The target was a STAS domain-containing protein from Gammaproteobacteria, and the sequence used may represent a single domain of it.

Target sequence: MAVTTQVSSDEKVITIKVDGRFDFTHQKEFREAYKNHCIPDLLFNVELSGTEYMDSSALGMLLLLKEHADNCKGKVILKQPSEGIIKILDMANFNQLFDIQ

The starting design was a helical minibinder of 87 residues: HNSLEGLSPEARQALGAFFAAESAEEQERAVERLAEEDPELARIVRRVGAREARILKAQGGLSEHQISLLVWPQVFRFLFRNYFDDQ

A model of the two together, with the target as the first chain:
Amino acid sequence: MAVTTQVSSDEKVITIKVDGRFDFTHQKEFREAYKNHCIPDLLFNVELSGTEYMDSSALGMLLLLKEHADNCKGKVILKQPSEGIIKILDMANFNQLFDIQ
Amino acid sequence: HNSLEGLSPEARQALGAFFAAESAEEQERAVERLAEEDPELARIVRRVGAREARILKAQGGLSEHQISLLVWPQVFRFLFRNYFDDQ
């Protein structure tokens, strides 16, 4: 399991990759990935290609990220979720809240 | 100060199980465990859950199933925005 963060050279794109379980045990790591980044037009890419599991705490963490990004006039994209993860996101109506690619 | 790190391991496990629950029965068992370890937090989880359900129902356009799926992420959001420190 890991939350890893990469910041683009122009500091306009922050990629947060969540491998394995996206759940309550990673709350601090996930928050630390974005909390100090707030400039207009900032893009948060949440890479879900390695995410094997999500629960309601993960959905809550995404809502907090969305709130942070909105307050900073930025955006959030959820990238490359597996079929199983897409089902979870769709059941929670997150396809209406997030750009899912 | 209320911090996630300040919870006992048992309370943290109960809270994690609450958010991982896939049924009302599992969820109630997790809240009962949480109440044994941290009664104040358990009361807040129950109270905020009821409030969020009421808010979602008032918005209209959501089925009962959609409301149930959205309540617990909102409880998480509340706790980490308002109850746990330095969030």

The site lay mainly on the target's helices and adjoining loops. It combined a nonpolar surface, including F24, L59, G60, M61, L64, M91 and A92, with polar residues such as Q27, R31, S56, S57 and E67. The binder met it chiefly through helix 1, carrying L15 and F19, and helix 4, carrying L69, L70, P73, F76, R77, F80 and R81. All structures and changes in binding described here were computed, and none was measured. Each variant was compared with the working design, the best obtained up to that point.

## Variant 1: R77L

With R77L in place, the binder was predicted to underperform the starting design. Arginine in helix 4 had rested against target L64 and formed a salt bridge with target E67. Leucine kept the first contact and added target L63, but could not pair with the glutamate. A long, charged side chain may suit this position better than a compact nonpolar one, and R77 was retained.

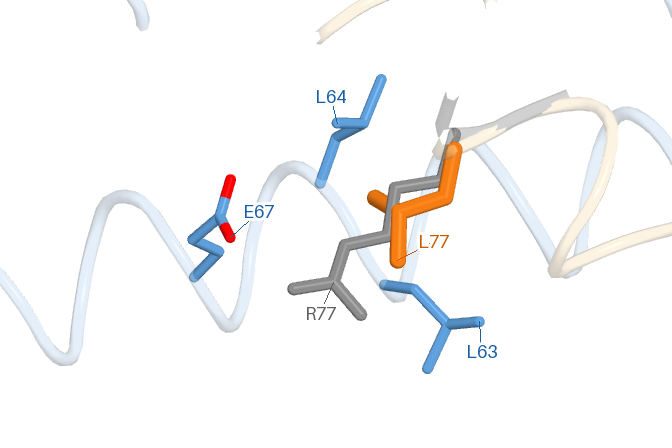
R77L is shown with the old side chain in gray, the new one in orange, and target L63, L64 and E67 in blue. In every panel, a dashed line is a polar contact in that particular model; the text follows the consensus of the predictions, so the two can differ.

## Variant 2: F19Y

Swapping in F19Y was predicted to leave a far weaker binder, and the mutation was rejected. F19 in helix 1 had lain against target S57 while its backbone hydrogen-bonded to target S56. The tyrosine variant could not be placed reliably on the target, so its contacts were unknown. Possibly the snug surroundings of the ring could not accommodate a polar hydroxyl.

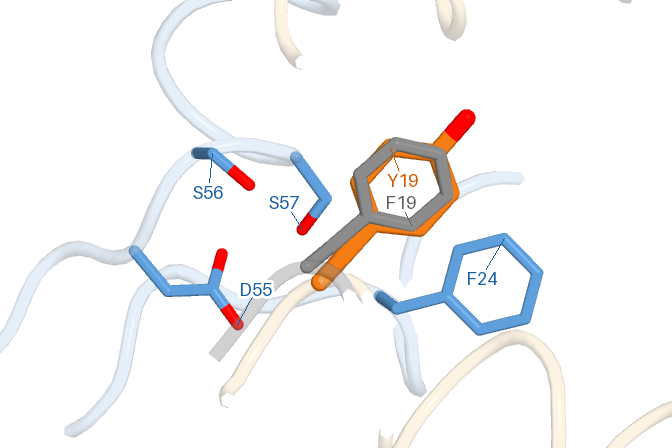
F19Y is shown with target F24, D55, S56 and S57.

## Variant 3: A20K

Following A20K, the target was expected to be bound less well than by the working design. Alanine in helix 1 had only grazed target Y53 and D55, whereas lysine brought its positive charge near target R21. Binder R81 also lost its packing against target E67, and binder Q87 its backbone hydrogen bond to target R31. Added bulk, perhaps aggravated by repulsion, was a plausible cause, and alanine was kept.

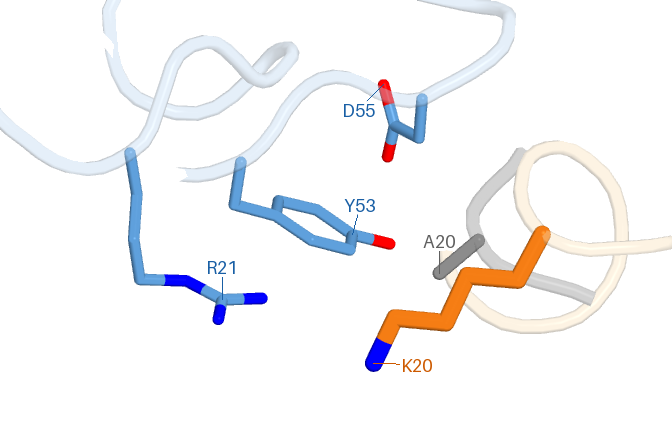
A20K is shown with target R21, Y53 and D55.

## Variant 4: F19K

The binder bearing F19K fell far below the working design in predicted binding and was discarded. No dependable model of the complex emerged to show what became of the contacts with target S56 and S57. Together with the tyrosine result, this suggested that the position needed a nonpolar side chain, perhaps to seat the binder's backbone against target S56.

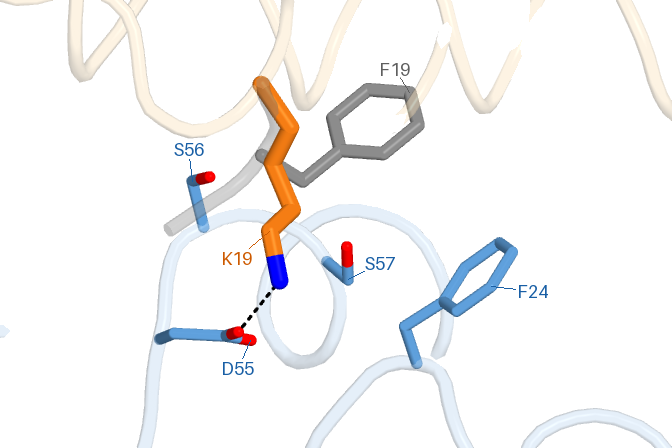
F19K is shown with target F24, D55, S56 and S57.

## Variant 5: F80M

By prediction, F80M made the binder bind the target far better. Phenylalanine in helix 4 had contacted target F24 and Q27, while methionine settled against target L64. Elsewhere, binder L4, R12 and H65 gained contacts with target Q27, F24 and M91, respectively, although the salt bridge from binder E5 to target K28 disappeared. The flexible, unbranched side chain may have let the surfaces fit together more closely than the rigid ring allowed. This variant became the working design.

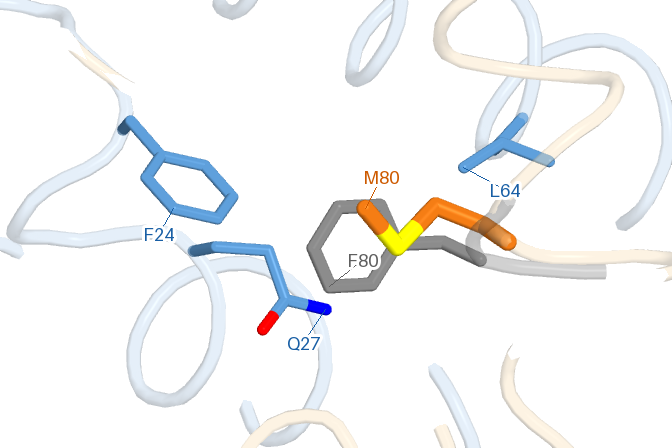
F80M is shown with target F24, Q27 and L64.

## Variant 6: W72R

With W72R in place, the binder was predicted to outbind the working design. Tryptophan in helix 4 had scarcely reached target S56, but arginine packed against it. Binder F19 exchanged its packing on that serine for a backbone hydrogen bond to it and gained contact with target F24, which binder R12 released. A slender, polar side chain may have suited the serine's surroundings better than a bulky indole. W72R was carried forward alongside F80M.

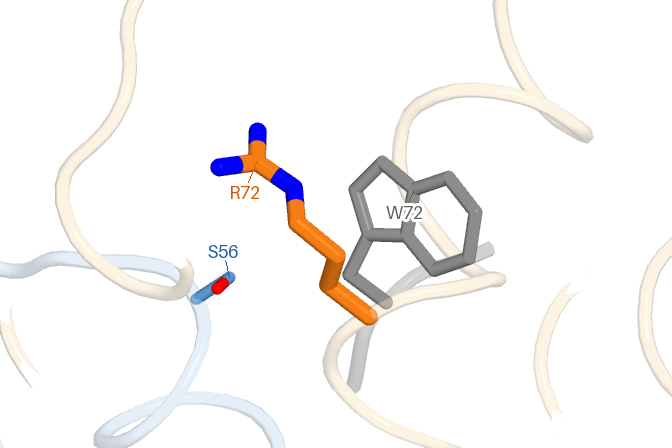
W72R is shown with target S56.

## Variant 7: P73V

Swapping in P73V gave a stronger predicted binder, and the mutation joined the working design. Valine touched target S56 and L59, just as proline had, so the differences lay nearby. Binder L69 gained both of those contacts, and binder Q66 formed a hydrogen bond to the backbone of target M91. Binder L4, R72 and R77 ceased to pack against target F24, S56 and L64, respectively. Replacing proline restores a backbone amide hydrogen, which may have let helix 4 settle more favorably.

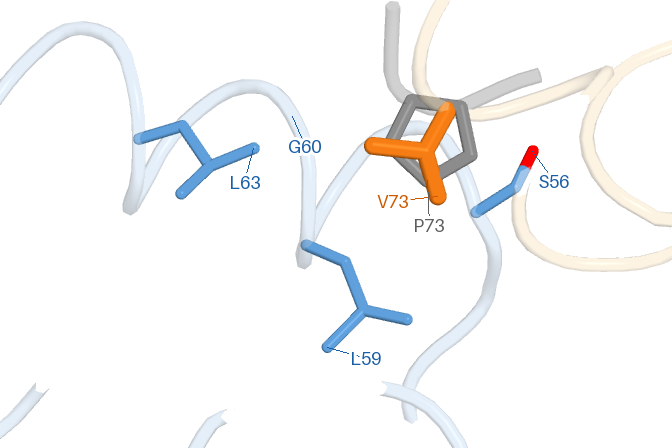
P73V is shown with target S56, L59, G60 and L63.

## Variant 8: L4K

Following L4K, modelled binding was worse than that of the working design. Leucine in the binder's N-terminal loop had only brushed target F24 and Q27; lysine packed against both and hydrogen-bonded to the glutamine. However, binder Q87 lost its own hydrogen bond to target Q27, and binder D86 its backbone hydrogen bond to target R31. Lysine may have displaced the binder's C-terminal tail, and it was not adopted.

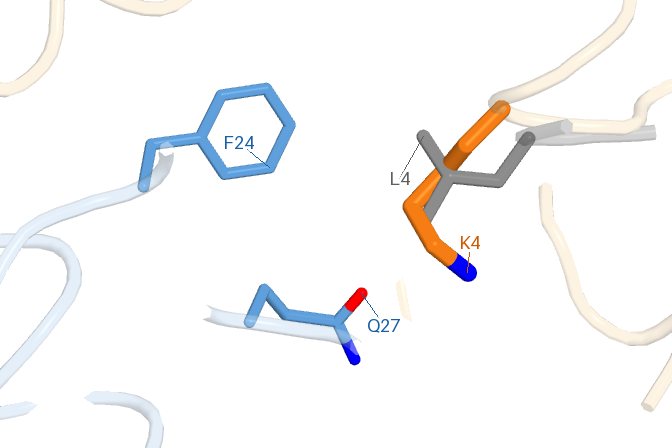
L4K is shown with target F24 and Q27.

## Variant 9: F76I

The binder bearing F76I was predicted to underperform the working design by a wide margin. The ring in helix 4 had spanned target F24, Q27, S57, G60, M61 and L64, of which isoleucine retained only S57. Binder L4 gained packing on target F24 and Q27, but binder M80, R81 and D86 lost interactions with target F24, L64 and R31, respectively. A short, branched side chain probably could not fill the space over the target's glycine, and F76 stayed.

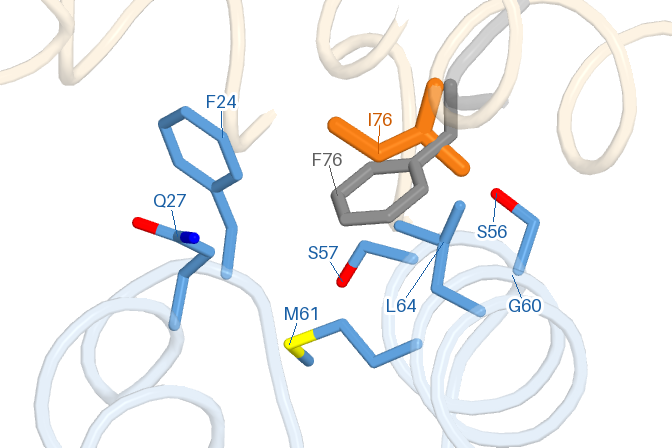
F76I is shown with target F24, Q27, S56, S57, G60, M61 and L64.

## Variant 10: Q59K

Q59K made no appreciable difference to computed binding and was not carried forward. Neither glutamine nor lysine at this helix 3 position made lasting contact with the target, which probably explained why the added charge was tolerated.

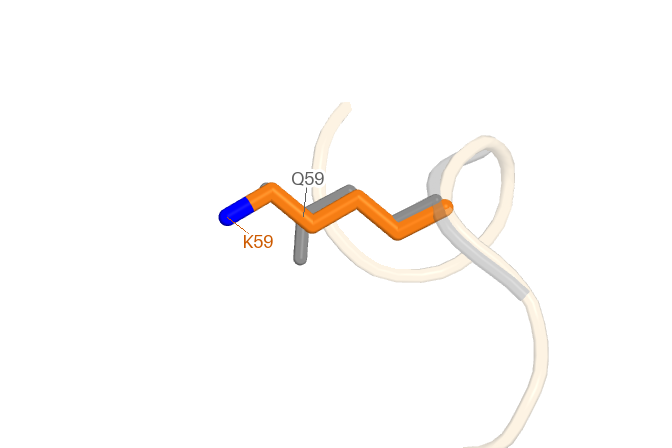
Q59K is shown with no target residue close enough to be drawn.

## Variant 11: G16E

With G16E in place, the binder was predicted to match the working design. Glycine in helix 1 had lain at the fringe of target F24 and D55, and glutamate packed against the phenylalanine. Any benefit from that contact may have been too small to matter, and glycine was kept.

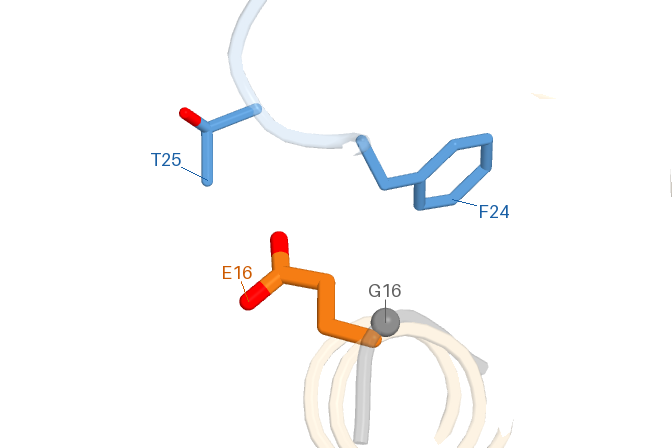
G16E is shown with target F24 and T25.

## Variant 12: Q66S

Swapping in Q66S was expected to leave an about equally good binder. Serine preserved the hydrogen bond that glutamine had made from helix 4 to the backbone of target M91. Side-chain length seemed to matter little here, and the working design was unchanged.

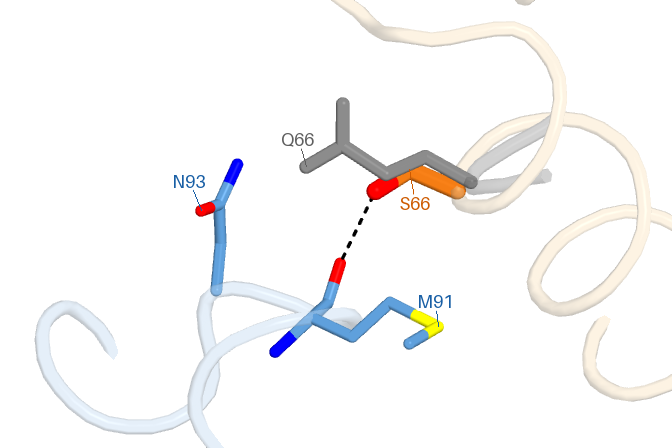
Q66S is shown with target M91 and N93.

## Variant 13: G16V

Following G16V, the target was predicted to be bound about as well as by the working design. Valine rested against target F24 and T25, where glycine had made only glancing contact with target F24 and D55. As with glutamate, extra contact brought no evident gain, suggesting a permissive edge of the interface. The mutation was set aside.

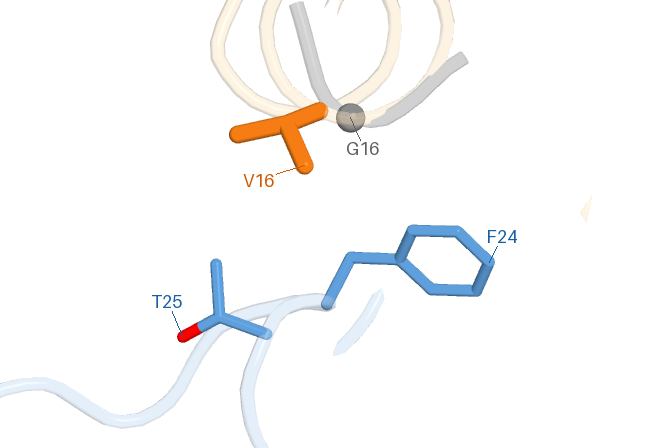
G16V is shown with target F24 and T25.

## Variant 14: L69F

The binder bearing L69F performed like the working design in the predictions. Phenylalanine in helix 4 kept leucine's contacts with target S56, L59 and M91 and extended to target D55. Binder E5 regained its salt bridge with target K28, while binder D86 lost its backbone hydrogen bond to target R31. Either hydrophobic side chain apparently covered this patch adequately, and leucine remained.

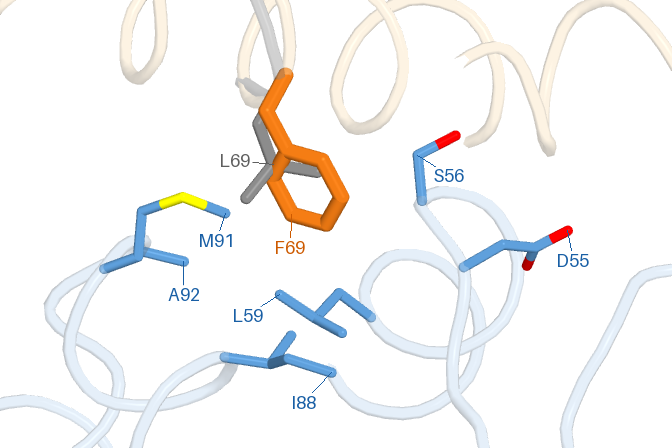
L69F is shown with target D55, S56, L59, I88, M91 and A92.

## Variant 15: F76H

F76H left computed binding essentially unchanged and was not adopted. Histidine retained packing against target F24, S57, G60 and M61, lost target L64, and hydrogen-bonded to target Q27 instead of packing against it. Binder L4 also gained packing on target F24 and Q27. Set beside the isoleucine result, this implied that a flat aromatic ring mattered more here than hydrophobicity alone.

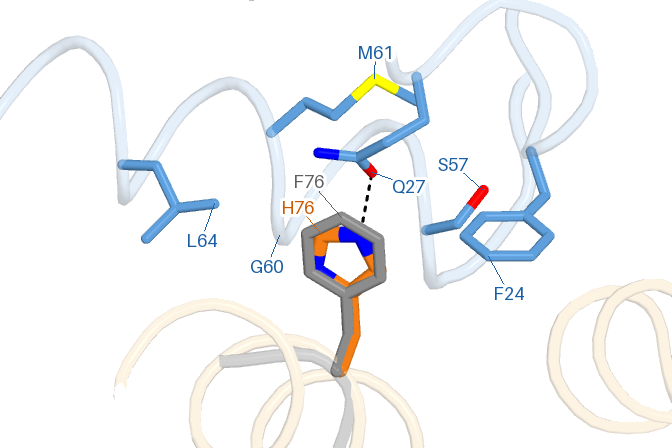
F76H is shown with target F24, Q27, S57, G60, M61 and L64.

## Variant 16: Q66A

With Q66A in place, predicted binding was level with that of the working design. Alanine gave up the hydrogen bond to the backbone of target M91 and only skimmed that residue. The bond therefore seemed dispensable, perhaps because water could replace it. Glutamine stayed, since alanine offered no advantage.

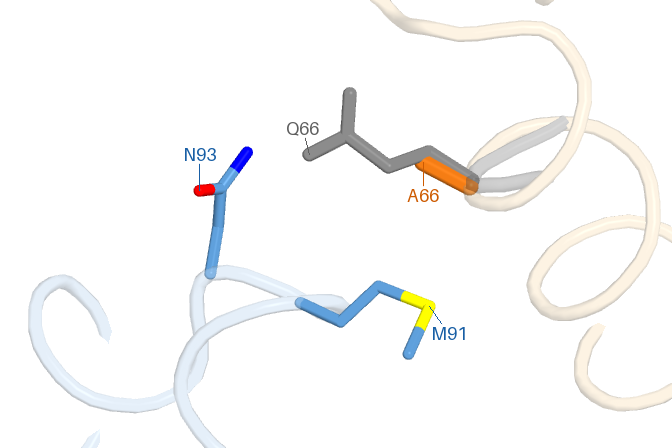
Q66A is shown with target M91 and N93.

## Variant 17: R77P

Swapping in R77P produced a weaker predicted binder, which was rejected. Arginine by this stage lay against target L63, whereas proline contacted target G60 and L64. Binder L69 shifted from target S56 to A92, and binder L4 gained packing on target F24 and Q27, but binder M80 and D86 lost their interactions with target F24 and R31, respectively. Proline may have distorted helix 4, and, like leucine earlier, it lacked arginine's reach and charge.

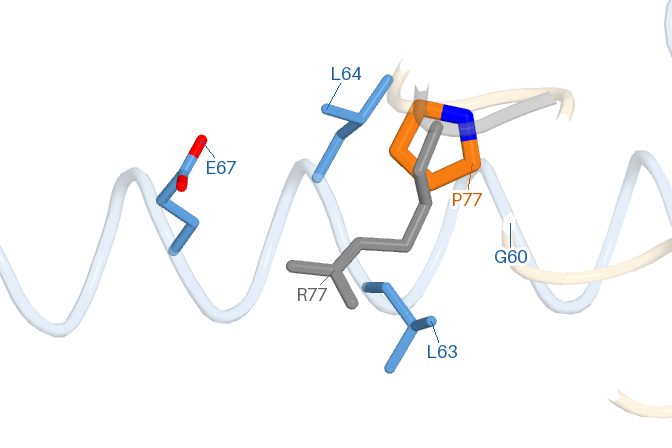
R77P is shown with target G60, L63, L64 and E67.

## Variant 18: R81N

Following R81N, the target was expected to be bound about as well as before. Arginine in helix 4 had packed against target L64 and E67 and formed a salt bridge with the latter; asparagine made a hydrogen bond to that glutamate instead. A neutral polar partner appeared sufficient, although the working design kept R81.

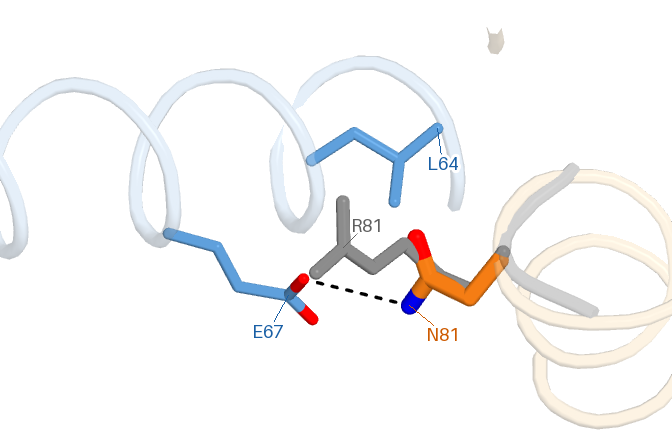
R81N is shown with target L64 and E67.

## Variant 19: A20Q

The binder bearing A20Q underperformed the working design in modelled binding and was not kept. Glutamine packed against target D55, whereas alanine had hardly touched target Y53 or D55. That contact did not itself explain the decline, but the similar result with lysine suggested limited room for a long side chain, charged or not.

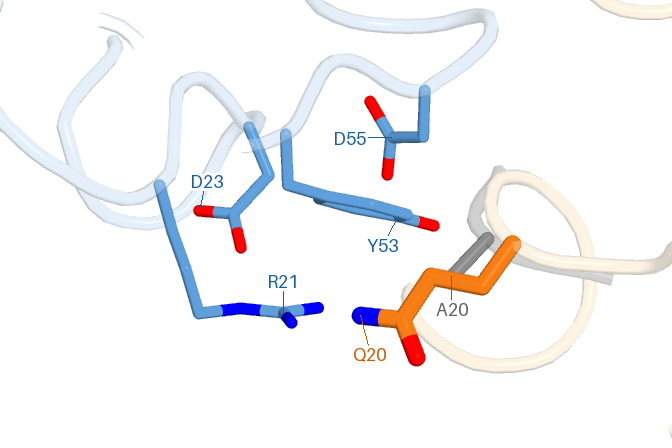
A20Q is shown with target R21, D23, Y53 and D55.

## The final design and the target's preferences

The best design combined W72R, P73V and F80M and was predicted to bind far better than the starting design, with a confidently modelled interface.

Final sequence: HNSLEGLSPEARQALGAFFAAESAEEQERAVERLAEEDPELARIVRRVGAREARILKAQGGLSEHQISLLVRVQVFRFLMRNYFDDQ

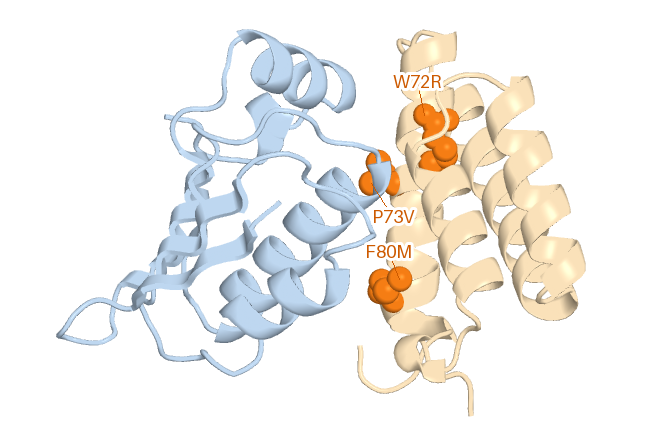
The final complex is shown with the target in pale blue, the binder in pale orange, and side chains that differ from the start as orange spheres.

The predictions favored an interface carried by binder positions 19 and 76. The first called for phenylalanine, lying against target F24 and S57 with its backbone bonded to target S56. The second called for a flat ring, phenylalanine or histidine, over target G60 and its neighbors. Along the binder's helix 4, they favored flexible methionine at 80 against target F24 and L64, valine over proline at 73 against target S56 and L59, and arginine at 72 and 77. Leucine or phenylalanine served at binder position 69, as did either polar partner tried at 81 for target E67, while binder positions 16, 59 and 66 tolerated the mutations tested.

In the binder, the predictions disfavored tyrosine or lysine at 19 and isoleucine at 76 most strongly among the rejected mutations, followed by long side chains at 20, leucine or proline at 77, and lysine at 4. Overall, they favored side chains shaped to fit the central nonpolar surface over additional contacts at its edges.